Mutating a minibinder against a bacterial peptidoglycan-associated protein

The binder covers a mostly helical surface of a bacterial peptidoglycan-associated protein, where methionines, alanines and a tryptophan lie among polar and charged side chains. It is a 63-residue minibinder that meets this surface mainly through helix 3, with help from helix 1 and a loop. Every structure and outcome here comes from computation, and none has been measured in an experiment.

Target sequence: MLCLVASMMVFSFGCTKKSTTIPSVNQGLSQEDLDRQRAEQAARDAALAEQNLSSQQAEMMRAAREGFSANDILFDFDSAILNQDAIAVLQTKAEWLRQNEGDIIIEGHCDERGTNEYNLALGDRRAMSAKTFLVDLGISAARVRTVSYGEERPIDPDSSEAAWIKNRRAHFVVIE

Starting binder sequence: SVEAQFKNLVKIGKKLAEKSPDGFEKVVDSFIDRYNSAKNDDAKILIVLDFFQAIREERKKQQ

Predicted complex (target, then binder):
């Protein structure tokens, strides 16, 4: 009985003591504190948005580099002439080279028909045709090296027209 | 995908243009035209990369 009454009186007594004479300066968060918290959250949100944009850009940069290397130009039999499809591919490659520093190697390749010596020379002419076109588009010649593999590195080693079409190519390598 | 990234950049670019109507909407429209006229997927990727750069430059101007 006495403990319950004393407890209630003690709580009431402590609660009423100083609330009116002491300024209520402990009001959790001031307007300035709330403004600071909003500014800090906005700064974190902006940093996250920039990080997300940078991650997406890095993904696209990787895709552009992969596409540069994967996309060969093709040639007709016994020819180093750039056809319309090859020109379109080279125009896109020139744009990549304008956006990216670094050097490349153009590899000339042939199908198996003819002698090794003949195809080595033809591969060199194919690589040089591609280089000359890129240089004419404004790419520095010092950035572009050529090599010929002749018939020695087929994509498809079959003796068929389908294989030979793929093998008659210039391939592009980005130097690390 | 390239298409998804492009659509996202258009959305971001249009929001930036609303905040600063000093011609950035014309920049966004130019990228839309370039993307729709691109001859191959590699060209589209390069256009998207240019667009990323344009968006970053506009954000700097608005800071």
């Amino acid at each position: 009985m006495l403990c319950l009454v004393a407890s209630m009186m003690v709580f009431s007594f402590g609660c009423t003591k100083k609330s009116t004479t002491i300024p209520s300066v402990n009001q959790g968060l001031s307007q300035e504190d709330l403004d600071r918290q909003r500014a800090e959250q906005a700064a974190r949100d902006a940093a996250l948005a920039e990080q997300n944009l940078s991650s997406q850009q890095a993904e696209m940069m990787r895709a552009a580099r992969e596409g540069f290397s994967a996309n060969d130009i093709l040639f007709d039999f016994d020819s180093a002439i750039l056809n319309q499809d090859a020109i379109a591919v080279l125009q896109t490659k020139a744009e990549w080279l304008r956006q990216n520093e670094g050097d490349i190697i153009i590899e000339g390749h042939c199908d198996e028909r003819g002698t090794n010596e003949y195809n080595l020379a033809l591969g060199d002419r194919r690589a040089m045709s591609a280089k000359t076109f890129l240089v004419d588009l404004g790419i520095s010649a010092a950035r572009v090296r050529t090599v010929s593999y002749g018939e020695e590195r087929p994509i498809d080693p079959d003796s068929s027209e389908a294989a030979w079409i793929k093998n008659r190519r210039a391939h592009f390598v980005v130097i690390e | 995908s390239v298409e998804a990234q492009f659509k996202n950049l258009v959305k971001i670019g249009k929001k930036l243009a609303e905040k600063s109507p000093d011609g950035f909407e014309k920049v966004v429209d130019s990228f839309i035209d370039r993307y729709n006229s691109a001859k191959n997927d590699d060209a589209k990727i390069l256009i998207v990369l240019d667009f990323f750069q344009a968006i970053r430059e506009e954000r700097k101007k608005q800071q």

Each variant carries one mutation in the binder and is compared with its parent, the best design up to that point.

What does L46Y do in helix 3? It is predicted to impair binding severely, and the starting design remains the parent. Tyrosine keeps leucine's contacts with target E95 and W96 and adds T92, but binder D42 loses target G67 and binder I45 loses target A63. Binder D50 also moves away from the like charge of target E95. The larger ring may push the helix out of position.

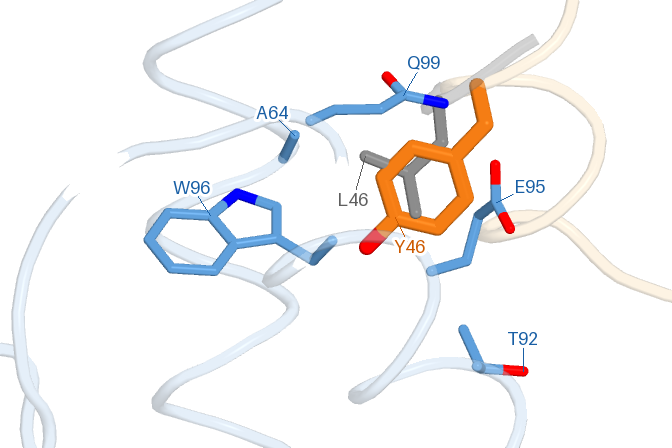
L46Y near target T92, E95 and W96, with the old side chain in gray, the new one in orange and target residues in blue. Here and below, any dashes link polar atoms that lie close in one sampled model; only those that persist from model to model count as bonds in the text.

What about D42L, a turn earlier in the same helix? This variant is predicted to bind more tightly and becomes the parent. Aspartate touches target G67 and hydrogen-bonds to N71, whereas leucine settles among A64, G67, F68, T92 and K93. Covering this patch with a nonpolar side chain seems to outweigh the lost hydrogen bond, even though binder V2 and N8 also let go of target M60 and Q56.

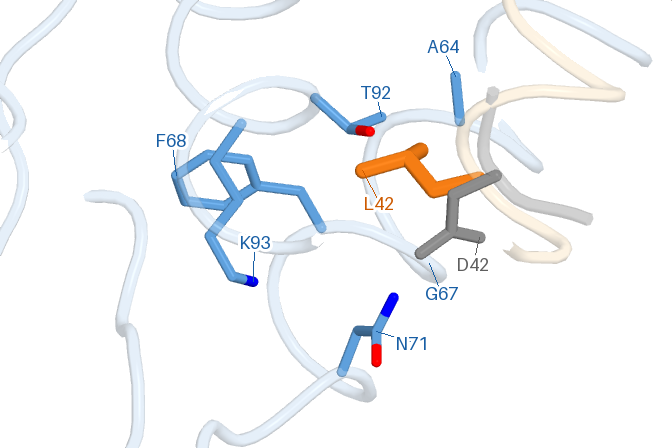
D42L among target A64, G67, F68, N71, T92 and K93.

How does L42N compare with that leucine? Computed binding goes down, so L42 stays. Asparagine touches target G67 and hydrogen-bonds to its backbone, but gives up the rest of the patch. Elsewhere, binder V2 regains target M60 and binder R59 leaves target L53. Both aspartate and its neutral counterpart trail leucine, which suggests that the site rewards nonpolar contact beyond the mere removal of a charge.

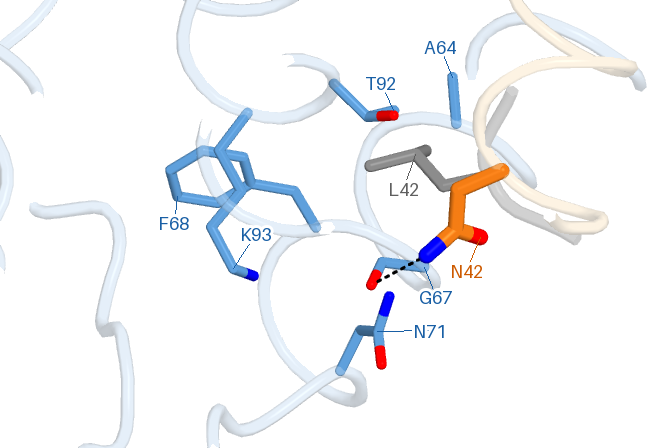
L42N with target A64, G67, F68, T92 and K93.

Does Q5M, in helix 1, make a difference? Predicted binding is essentially unchanged, and the mutation is not kept. Methionine lies against target Q56 and M60 just as glutamine does, so exchanging one long, flexible side chain for a less polar one brings no new partner.

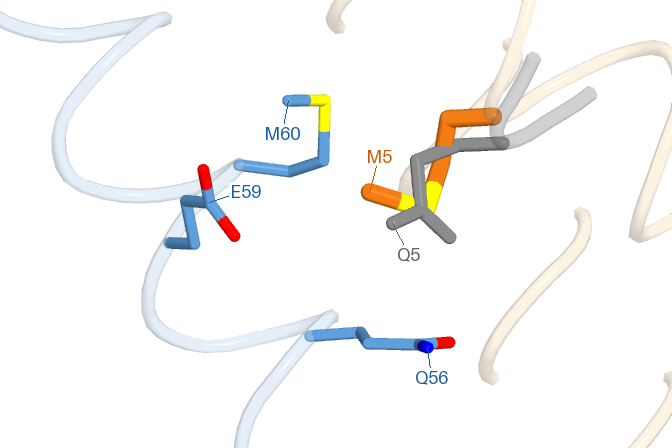
Q5M beside target Q56, E59 and M60.

And Q5S at the same position? It too leaves computed binding about level, and the parent stands. The short serine loses target Q56 and only grazes M60, while binder N8 recovers its hydrogen bond to target Q56. Either glutamine's contacts are worth little or the recovered bond makes up for them.

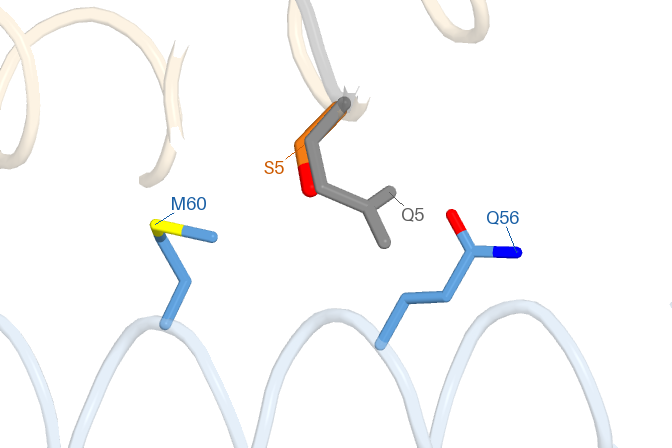
Q5S with target Q56 and M60.

What happens with V48Q in helix 3? Predicted binding is sharply reduced, and valine is retained. Both side chains touch target M60, so the contacts alone do not explain the drop. A plausible cost is placing a polar amide against methionine, where it would shed water without finding a good hydrogen-bond partner.

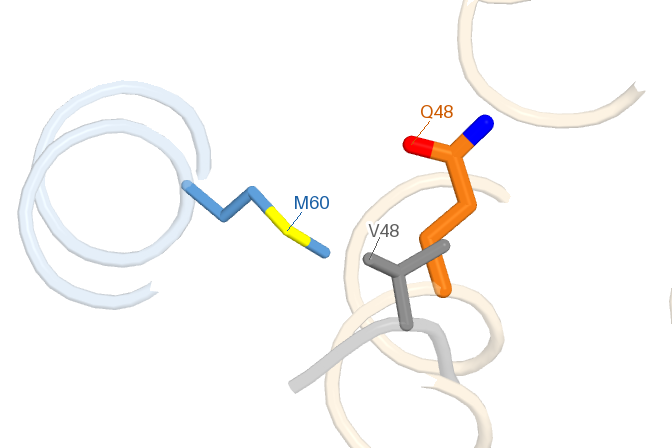
V48Q next to target M60.

How does the loop respond to N40F? Computed binding hardly moves, so N40 remains. Asparagine's hydrogen bond to target T92 gives way to a ring resting on A88, V89 and T92, and binder R59 loses touch with target L53. The gains and losses may cancel: reaching more of the target is not automatically an advantage.

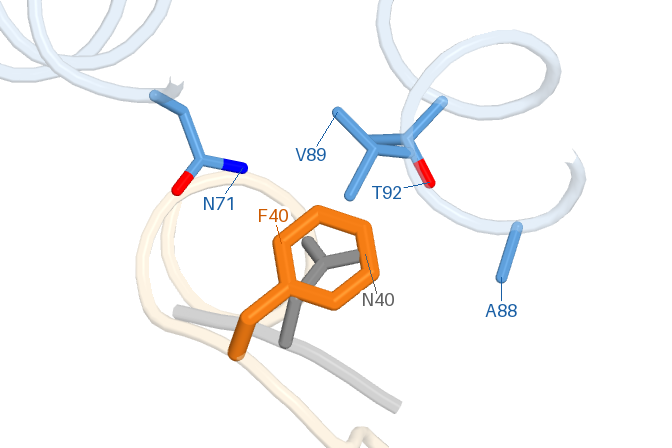
N40F beside target A88, V89 and T92.

What does L46Y do now that the parent carries L42? It is again predicted to bind far more weakly and is dropped. This time tyrosine keeps target E95 but leaves W96 for Q99, to which it hydrogen-bonds. Binder N40 loses its bond to target T92, while binder N8 gains one to target Q56. Tyrosine thus fares poorly in two different arrangements, suggesting that it fits this space less well than leucine.

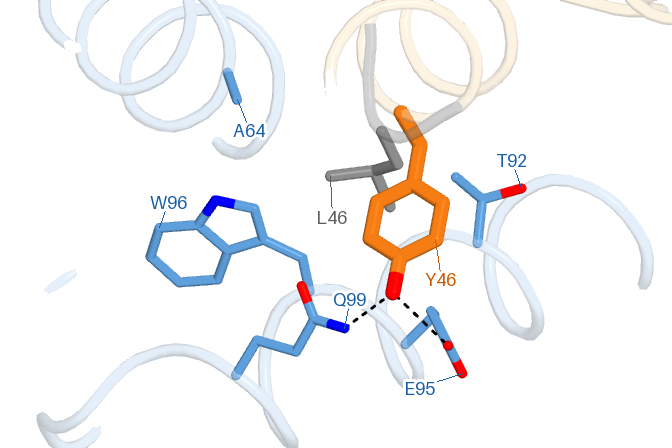
L46Y with target T92, E95, W96 and Q99.

What if the mutation there is L46E? It is computed to be strongly unfavorable, and leucine stays. Glutamate still meets target E95 and W96 and even adds a hydrogen bond to the W96 backbone. However, it brings a negative charge next to E95, and repulsion or partial burial of that charge probably costs more than the bond returns.

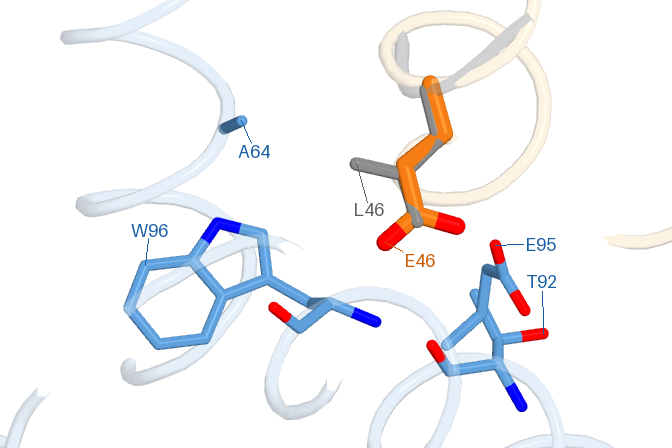
L46E near target A64, T92, E95 and W96.

How does L9Y in helix 1 fare? The variant is predicted to bind more weakly and is set aside. Leucine only brushes target L53, whereas tyrosine reaches target Q56 and hydrogen-bonds to it. Meanwhile binder F52 loses its contact with Q56, and binder R56 its hydrogen bond to target Q57. The new ring appears to make its contacts at the expense of helix 3.

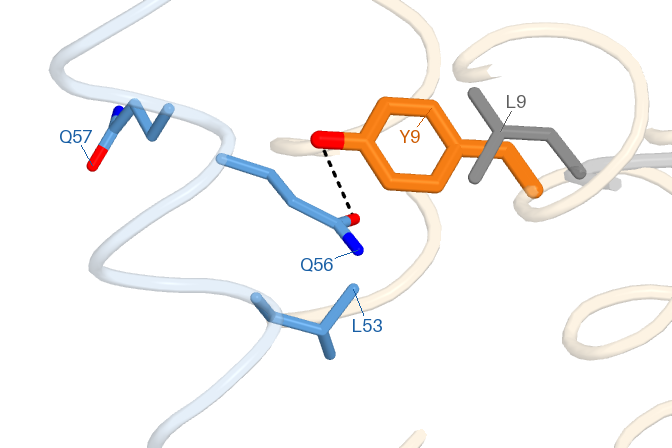
L9Y with target L53, Q56 and Q57.

What is the effect of I45P in helix 3? Computed binding goes down, so isoleucine is kept. The position shifts from target A63 and A64 to M60 and A64. Binder V2 gains target M60 and binder Q5 bonds to target E59, but binder N40 loses its bond to target T92 and binder L42 slips off target A64. Proline lacks a backbone amide hydrogen and may distort this stretch of helix.

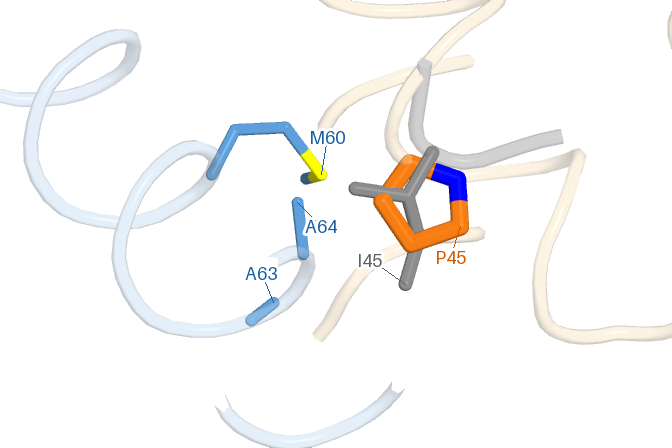
I45P against target M60, A63 and A64.

Where does V48I leave the design? Predicted binding is about the same, and the parent keeps valine. Isoleucine preserves the contact with target M60, while binder R59 loses target L53. Taken with V48Q, this suggests that the position accepts a little more bulk provided it stays nonpolar.

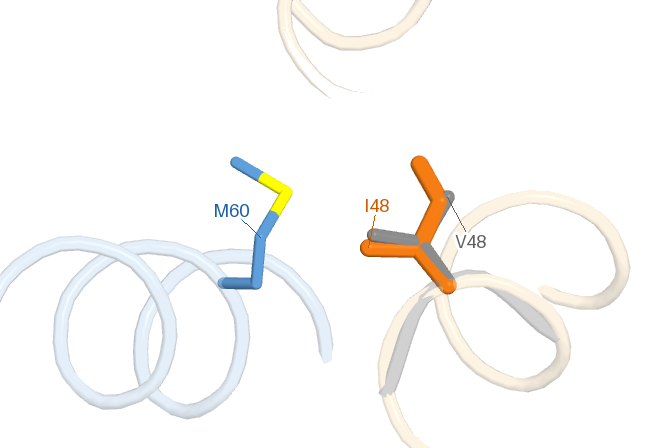
V48I beside target M60.

What about the neighboring mutation, L49M? It is predicted to impair binding greatly and is not carried forward. Methionine touches target M60 and M61, as leucine does, so the contacts offer no explanation. Perhaps branched leucine fits more snugly, or the more flexible methionine pays more to be held still.

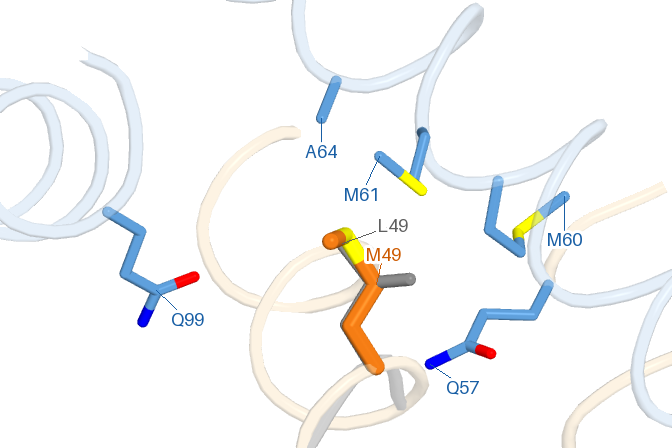
L49M among target Q57, M60, M61 and A64.

Back in helix 1, what does Q5V do? Computed binding goes up, and this variant becomes the parent, carrying L42 with it. Valine keeps glutamine's contacts with target Q56 and M60. Binder V2 returns to target M60 and binder N8 bonds to target Q56, while binder R59 leaves target L53. Neither nonpolar character nor the N8 bond seems sufficient, since Q5M has the first and Q5S the second. A compact, branched side chain may seat helix 1 better, though the contacts do not settle this.

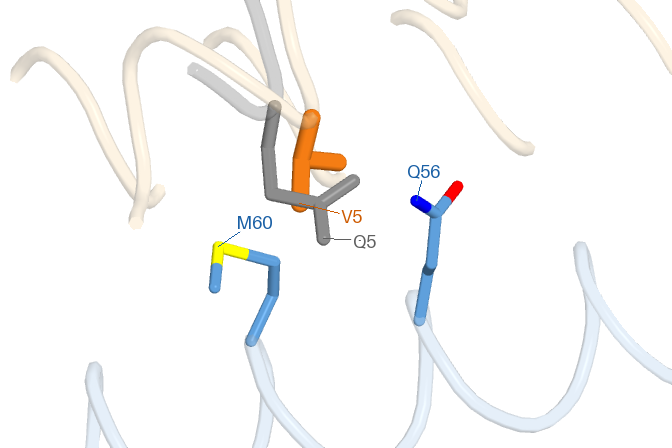
Q5V against target Q56 and M60.

Does A43N in helix 3 matter? Predicted binding is effectively unchanged, and alanine stays. Alanine is at the limit of contact with target T92, and asparagine merely skims T92 and E95. The position probably lies too near the rim for this swap to count.

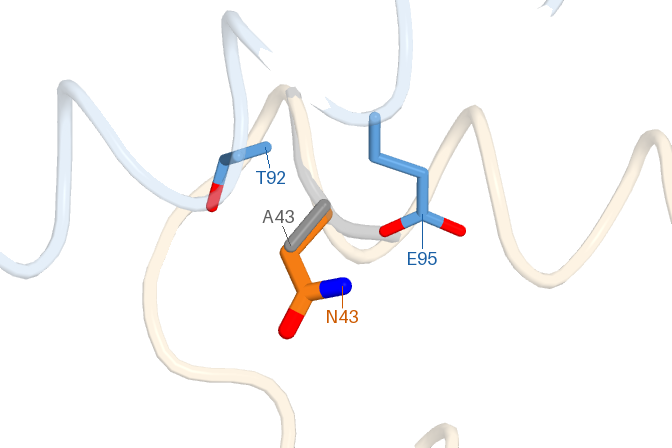
A43N near target T92 and E95.

What follows from R59Y, toward the end of helix 3? Computed binding holds about steady, so the parent is retained. Arginine's salt bridge with target E50 disappears, and tyrosine instead meets target M1 and L4, hydrogen-bonding to the L4 backbone. These contacts may compensate, although chain ends are often mobile and their modelled position deserves caution.

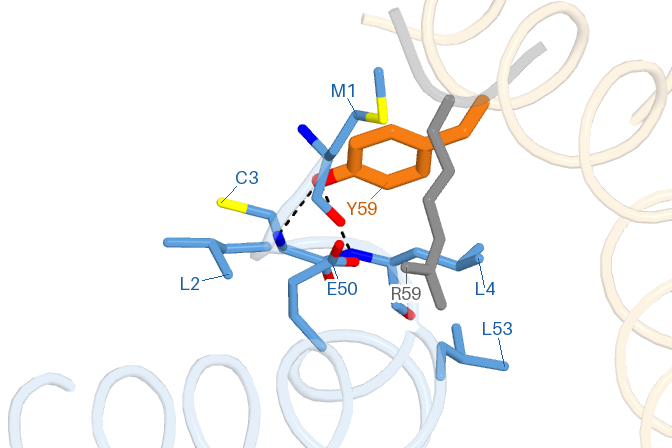
R59Y with target M1, L4, E50 and L53.

And R56H, a turn earlier? It is computed to be roughly neutral and is not adopted. Arginine forms a salt bridge with target E50 and hydrogen bonds to S54 and Q57, while histidine makes no lasting contact with the target. Those polar links apparently add little, perhaps because water competes for the same groups.

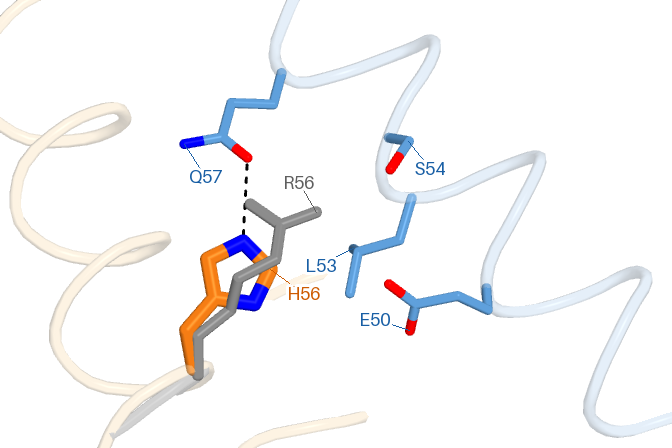
R56H with target E50, S54 and Q57.

How does I45L in helix 3 turn out? Predicted binding is much the same, and I45 remains. Leucine keeps target A63 and A64 but loses M60, while binder L42 picks up target F68 and K93. Unlike proline, leucine suits a helix and seems able to do a similar job to isoleucine.

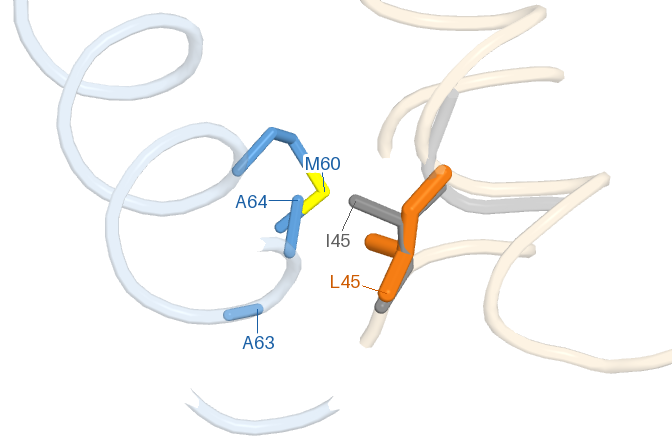
I45L beside target M60, A63 and A64.

The best design overall carries D42L and Q5V. It is predicted to bind far more tightly than the starting design, and its interface is modelled with confidence.

Final binder sequence: SVEAVFKNLVKIGKKLAEKSPDGFEKVVDSFIDRYNSAKNDLAKILIVLDFFQAIREERKKQQ

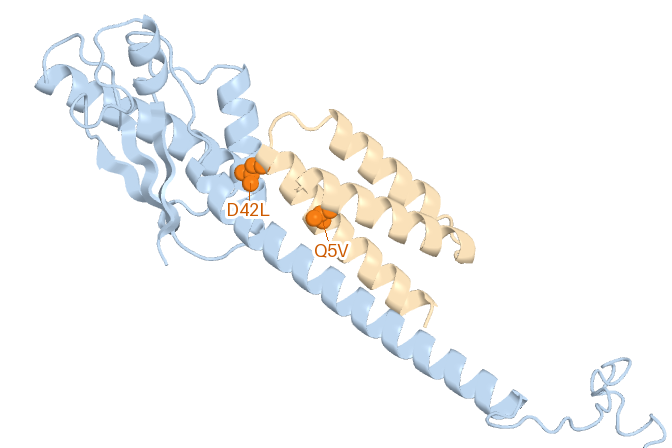
The whole final complex, with the target in pale blue, the binder in pale orange and the side chains from D42L and Q5V as orange spheres.

What, then, does this target want from a binder? The predictions favor a closely fitted aliphatic face on helix 3. Leucine is preferred at binder position 42 against target A64, G67 and T92, at 46 against target E95 and W96, and at 49 against target M60 and M61. Binder position 45 takes isoleucine or leucine over target A63 and A64, and 48 takes valine or isoleucine on target M60. In helix 1, valine is the best residue tried at position 5, beside target Q56 and M60. Binder positions 40, 43, 56 and 59 each tolerate the mutation tried, even where a hydrogen bond or salt bridge is lost.

The predictions argue against polar side chains at binder positions 42 and 48, glutamate or tyrosine at 46, tyrosine at 9, proline at 45 and even the seemingly mild methionine at 49. On this surface they favor nonpolar side chains of fitting shape over added hydrogen bonds.